A proline in an exposed loop stands out at this site on an antibiotic biosynthesis monooxygenase from the Terrabacteria group. The binder is a helical, 94-residue minibinder.

Target: MYIRIVRAQQQPGQGEELARRWQAFWESRMPSLPGFRHAHFGVNREANTAVAISVWDQRPDPALMEPLGQEFRAQVTDISAGEPVLEEYEMLGDF

Starting binder: SELLSEEELRGLAHAALFSPDPEEIRDARERLSRFGERVMRDPDRAVREMGRASPEYGEYVRRILGAYREARDPKRRRNLEVRLAVLYALALAS

A model of the two together, with the target as the first chain:
Amino acid sequence: MYIRIVRAQQQPGQGEELARRWQAFWESRMPSLPGFRHAHFGVNREANTAVAISVWDQRPDPALMEPLGQEFRAQVTDISAGEPVLEEYEMLGDF
Amino acid sequence: SELLSEEELRGLAHAALFSPDPEEIRDARERLSRFGERVMRDPDRAVREMGRASPEYGEYVRRILGAYREARDPKRRRNLEVRLAVLYALALAS
């Protein structure tokens, strides 16, 4: 299995709005992709940072994920406070 | 199949993923869901067809079918039907 993490910084007070836009964009798209298992979005209100975590059977196809990620980033530019960071990990343990 | 050509199936999959219009996404997902539901009526064939395209796709099909048999929630069942249809569209593109 595979873990995909996107870390974001948003303008102060925009965590809930970012979550709403993340849900609206991804809830129909991500579950349609082969290998998708589940996803979660969390915020750190003190730091004005957020994390989007998704779990996959295998690394999702970059030819699909990169354009989708680019489109979502374009839709949230107005409330962003920096460049998001993508991290990808092979899952070697869970419970 | 709901009379979907290869080109139509790929177009619906692209719309479901990339359209900026929520109504277009909803309509595409509905049509993809009907295609996926029809494929699910012959699961052994689905496993064989996708397994010939790729062992990886065959494994995706088995997992989708297993989850579908257990799913009771209509939204989850629709997501799995759409996912199967998208997998078919990807197989046709390769």

Every structure and binding effect described here is computed, not measured.

The target's loop runs from Leu33 through Pro34 to Phe36. A helix carrying Ser28, Arg29, Pro31 and Ser32 precedes it, and nearby lie the polar Asp57 and Gln58 and the nonpolar Leu64, Pro67 and Leu68. Each mutant is compared with the parent, the best design so far, which stays in place unless a replacement is named. All changes are in the binder.

Problem: Does I25H with R29H make a better or a worse predicted binder?

Solution: A worse one. In the binder's second helix, Ile25 grazes target Ser28 and Arg29, while the binder's own Arg29 hydrogen-bonds to target Ser32 and the Ser28 backbone. Histidine may lack the reach for those bonds, but the mutant cannot be placed reliably and neither change is tested alone.

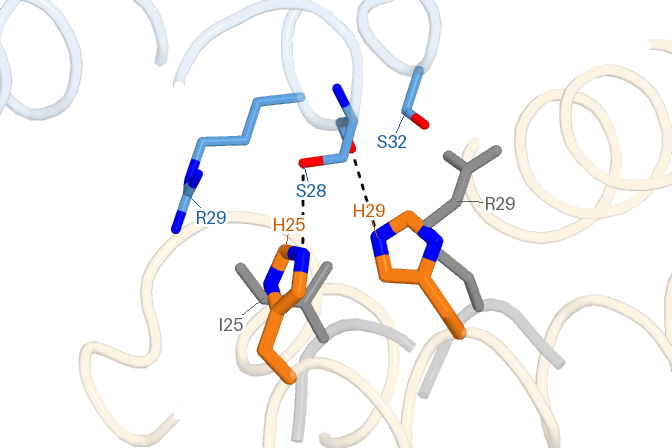
R29H and I25H near target Ser28, Arg29 and Ser32, with old side chains gray, new ones orange and target residues blue. The close-ups each come from a single predicted structure, whose polar contacts are dashed; the discussion ignores those that don't recur across predictions.

Problem: Is F18W predicted to be harmful or helpful?

Solution: Harmful, apparently. Phe18, in the binder's first helix, rests against target Leu64, Pro67 and Leu68. With tryptophan no dependable complex emerges, perhaps because the double ring is too bulky for this patch.

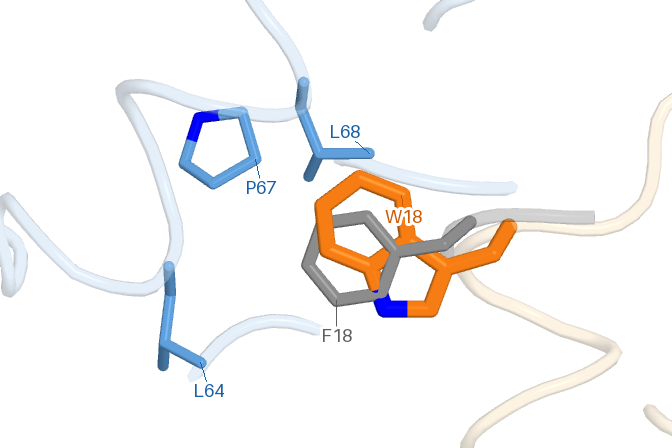
F18W beside target Leu64, Pro67 and Leu68.

Problem: Should R83L with L90V be considered a gain-of-binding mutant?

Solution: No, it is predicted to lose binding. In the binder's fifth helix, Arg83 hydrogen-bonds to the backbone of target Pro31 and Phe36, and Leu90 touches target Pro34 and Leu64. The mutant's placement is uncertain. Leucine's side chain cannot make those bonds and valine has less reach, so either could be responsible.

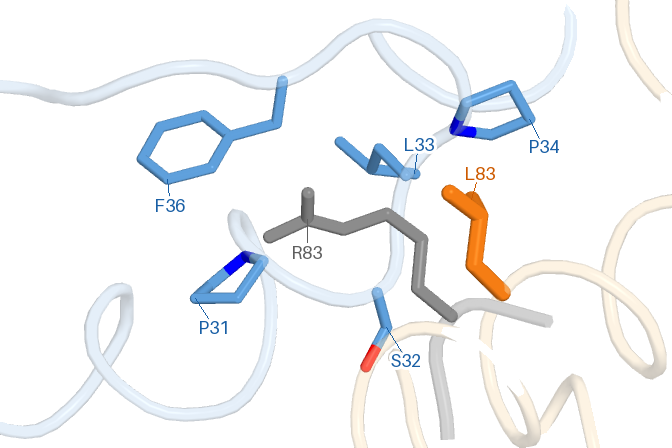
R83L beside target Pro31, Ser32, Leu33, Pro34 and Phe36.

Problem: Rate Y60Q as positive, negative or null for predicted affinity.

Solution: Positive, most likely. Tyr60, in the binder's fourth helix, lies against target Pro34, Gly35 and Asp57 and hydrogen-bonds to Gln58. Glutamine keeps only that bond. Binder Arg63 now also bonds to Gln58 and escapes the like charge of target Arg37. Binder Val82 and Arg83 gain contact with target Ser32 and Phe36, respectively, though binder Leu17 stops nestling against target Arg29. Removing the ring may let its neighbours settle better. This mutant becomes the parent.

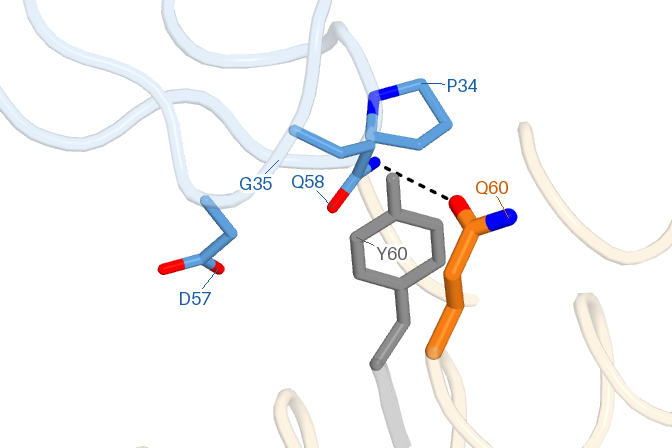
Y60Q beside target Pro34, Gly35, Asp57 and Gln58.

Problem: Would you expect L90Q with A93S to bind better or worse?

Solution: Worse, by the prediction. Binder Gln90 trades leucine's contacts with target Pro34 and Leu64 for a hydrogen bond to Asp61, which may be poor compensation for nonpolar packing. Binder position 93 makes no lasting contact as alanine or serine.

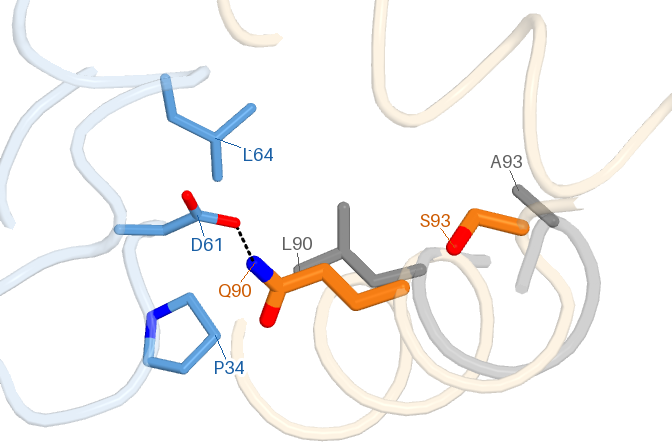
L90Q and A93S, with target Pro34, Asp61 and Leu64.

Problem: Does L17I with Q60H help or harm modelled binding?

Solution: It appears to harm it greatly. Binder Leu17 touches target Leu33 and makes a backbone hydrogen bond with target Arg29, while binder Gln60 bonds to Gln58. The mutant finds no convincing position. Isoleucine's branching near the backbone or histidine's rigid ring could be the cause.

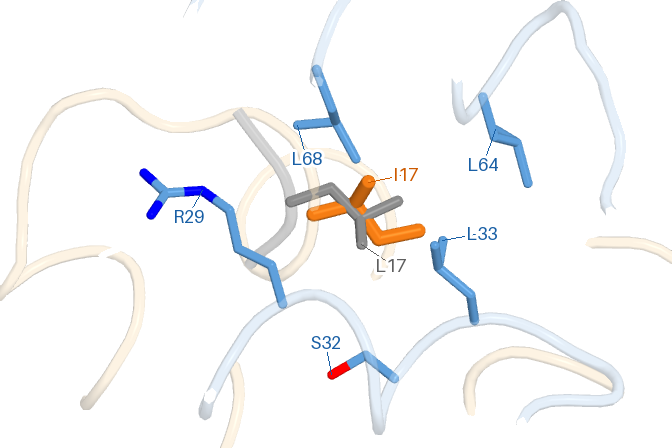
L17I near target Arg29, Ser32, Leu33, Leu64 and Leu68.

Problem: Does L90Q alone count as a gain-of-binding change?

Solution: No, computed binding falls. Binder Gln90 bonds to target Asp61 and still touches Leu64, but lets go of Pro34. The change is unfavorable even without A93S, suggesting that a nonpolar side chain suits this spot better than an amide.

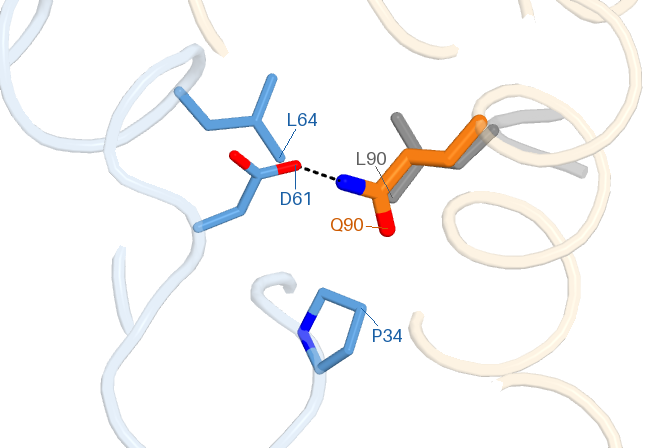
L90Q beside target Pro34, Asp61 and Leu64.

Problem: Is S5D with R83Q positive, negative or null for predicted affinity?

Solution: Strongly positive, most likely. Binder position 5, in a loop, has no persistent target contact before or after. Binder Gln83 keeps arginine's backbone bonds to target Pro31 and Phe36, adds one to Gly35, and lies along Ser32, Leu33 and Pro34. An amide both donates and accepts hydrogen bonds, which could suit this exposed backbone, although this pair alone cannot assign the credit. Binder Leu90 loses touch with Pro34. Both changes join the parent.

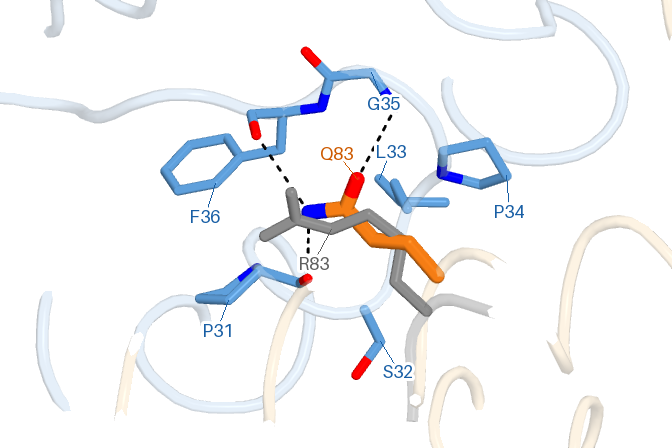
R83Q beside the target stretch from Pro31 to Phe36.

Problem: Does L17E yield a better or a worse binder?

Solution: A far worse one, as modelled. Binder Leu17 now sits against target Leu33 and Leu64. Glutamate leaves no trustworthy complex, plausibly because a charge is costly to bury between leucines.

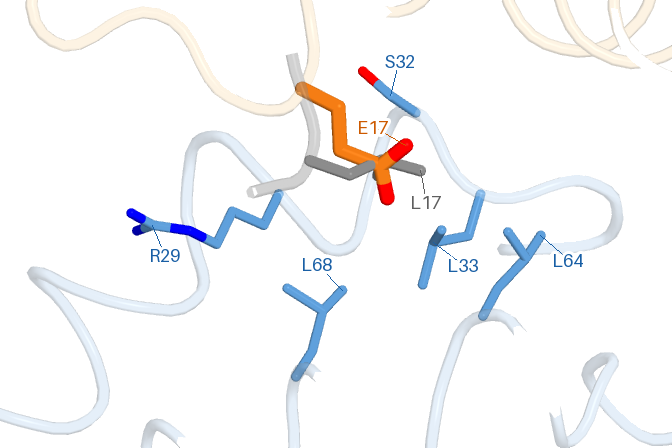
L17E near target Arg29, Ser32, Leu33, Leu64 and Leu68.

Problem: Is F18M with R29S harmful or helpful?

Solution: Harmful, the prediction suggests. Binder Met18 keeps target Leu68 but loses Leu64 and Pro67, and binder Leu17 also leaves Leu64. Binder Ser29 only brushes target Ser32, forfeiting arginine's bonds to it and Ser28. Both contact patches thin out, so neither change can be singled out.

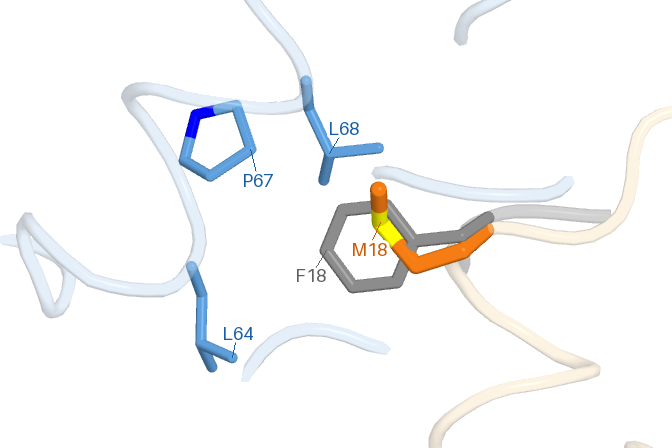
F18M beside target Leu64, Pro67 and Leu68.

Problem: Should V86T with L87N be expected to gain binding?

Solution: No, it is predicted to lose a great deal. Binder Val86 and Leu87 both cover target Pro34. Thr86 keeps that contact and adds a bond to the target's Ser32 backbone, but Asn87 hardly reaches the proline. Although binder Leu90 regains Pro34, the more polar pair probably covers its nonpolar ring less well.

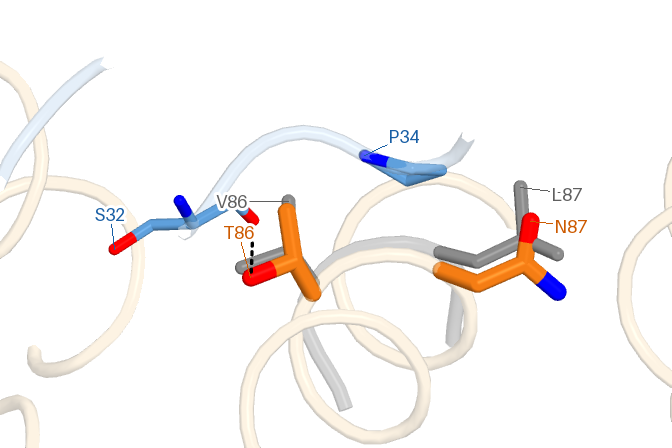
V86T and L87N beside target Ser32 and Pro34.

Problem: Rate F18Y as positive, negative or null for modelled affinity.

Solution: Null, most likely. Binder Tyr18 keeps target Leu68 and hydrogen-bonds to the Leu64 backbone, but loses packing against Leu64 and Pro67. Binder Leu17 also loses Leu64. The new bond may roughly offset these losses, and the parent keeps Phe18.

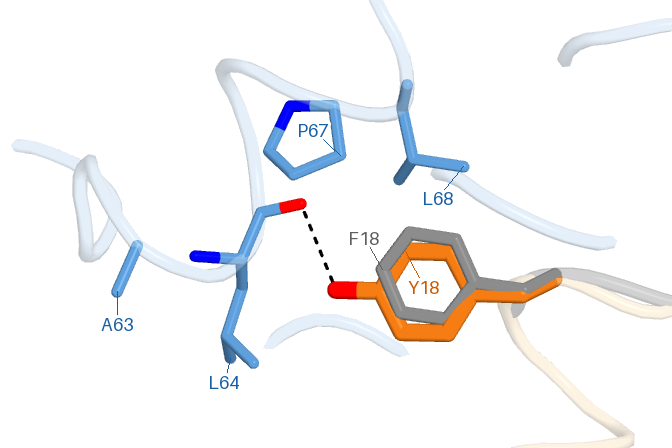
F18Y beside target Ala63, Leu64, Pro67 and Leu68.

Problem: Does F18L with Q83E make the binder better or worse?

Solution: Much worse, in the prediction. No reliable arrangement is found, so explanations are tentative. Leucine offers target Leu64, Pro67 and Leu68 less surface than phenylalanine, and charged glutamate cannot donate hydrogen bonds to the target's backbone carbonyls as glutamine can.

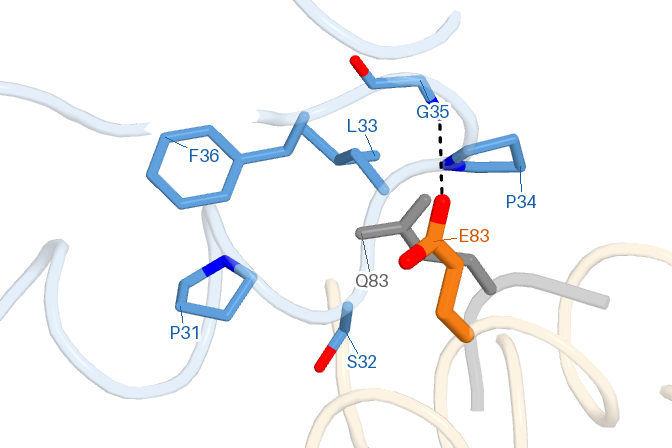
Q83E beside the target stretch from Pro31 to Phe36.

Problem: Is S19A with Q83E predicted to help or harm?

Solution: To harm, apparently by a wide margin. Binder Ala19 preserves serine's backbone bond with target Arg29. Binder Glu83 keeps the Gly35 bond and Pro34 contact, but loses the bonds to Pro31 and Phe36 and sits near the target's negative Asp57. Glutamate is the likelier culprit, though it is not tested alone.

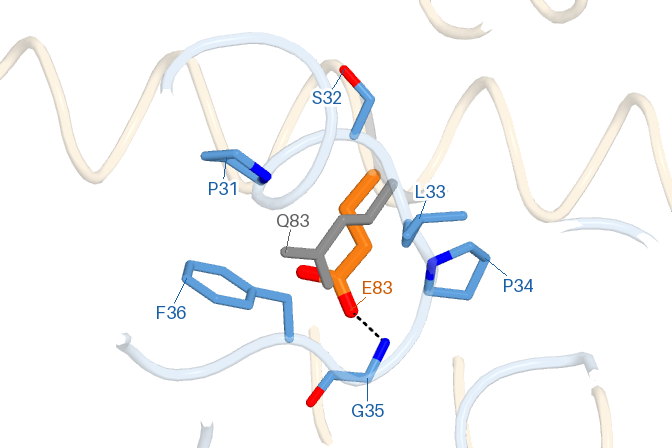
Q83E with target Pro31, Ser32, Leu33, Pro34, Gly35 and Phe36.

Problem: Is S19W a gain-of-binding change?

Solution: No, predicted binding drops sharply. Ser19, in the loop after the binder's first helix, makes a backbone bond with target Arg29. With tryptophan the complex is poorly defined. That bond does not explain the result, though the large ring might distort the loop.

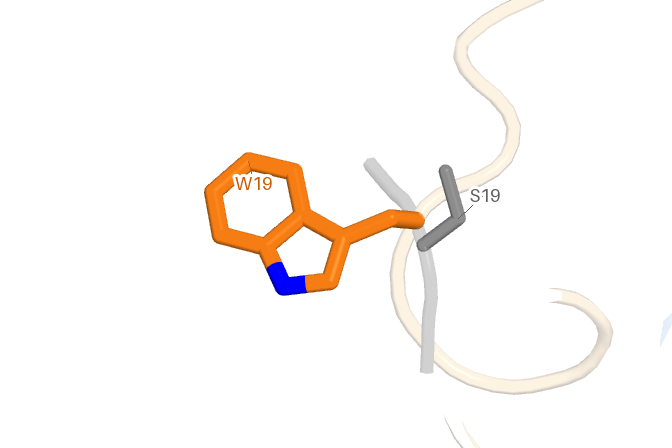
S19W, with no target residue close enough to draw.

Problem: Would you rate G66A with R78E positive, negative or null for affinity?

Solution: Null, as computed. These positions, in the binder's fourth and fifth helices, make no sustained target contact before or after, which may be why even a charge reversal is tolerated. Neither change is kept.

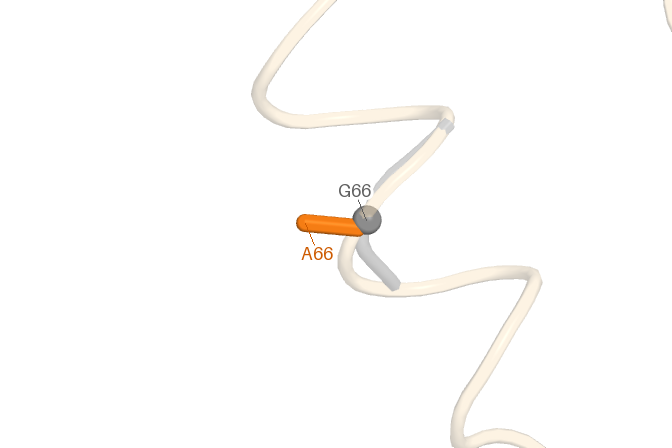
G66A, with no target residue near enough to show.

Problem: Does Q83R give a better or a worse predicted binder?

Solution: A far worse one. Binder Arg83 bonds to the backbone of target Pro31 and Phe36 but loses the Gly35 bond and the Ser32 contact. Since Asp5 is still present, this reversal isolates glutamine as the apparent main source of the earlier gain. Arginine's side chain can only donate hydrogen bonds, so it probably matches this loop less completely.

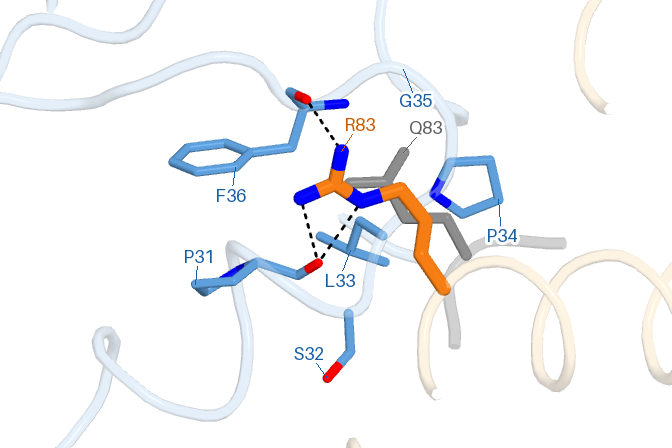
Q83R beside the target stretch from Pro31 to Phe36.

The best design carries S5D, Y60Q and R83Q. It is predicted to bind far better than the starting binder, with a confidently modelled interface.

Final binder: SELLDEEELRGLAHAALFSPDPEEIRDARERLSRFGERVMRDPDRAVREMGRASPEYGEQVRRILGAYREARDPKRRRNLEVQLAVLYALALAS

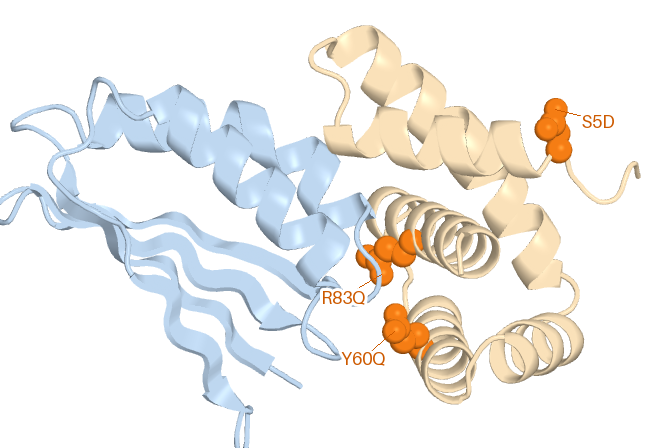
The final complex, with the target pale blue, the binder pale orange and the changed side chains as orange spheres.

The predictions favor a neutral amide at binder position 83, where glutamine bonds to the backbone of target Pro31, Gly35 and Phe36. At position 60 they prefer glutamine to tyrosine, joining binder Arg63 at target Gln58. Around these polar contacts they favor nonpolar cover: binder Val86 and Leu87 over target Pro34, Leu17 against Leu33 and Leu64, Leu90 against Leu64, and phenylalanine or tyrosine at 18 by Leu68. Binder Arg29 appears useful for reaching target Ser28 and Ser32, though it is never changed alone.

The predictions disfavor charge at binder position 17 or 83, tryptophan at 18 or 19, glutamine at 90 and a polar pair at 86 and 87. On this target, a new hydrogen bond that costs nonpolar packing is expected to break even at best.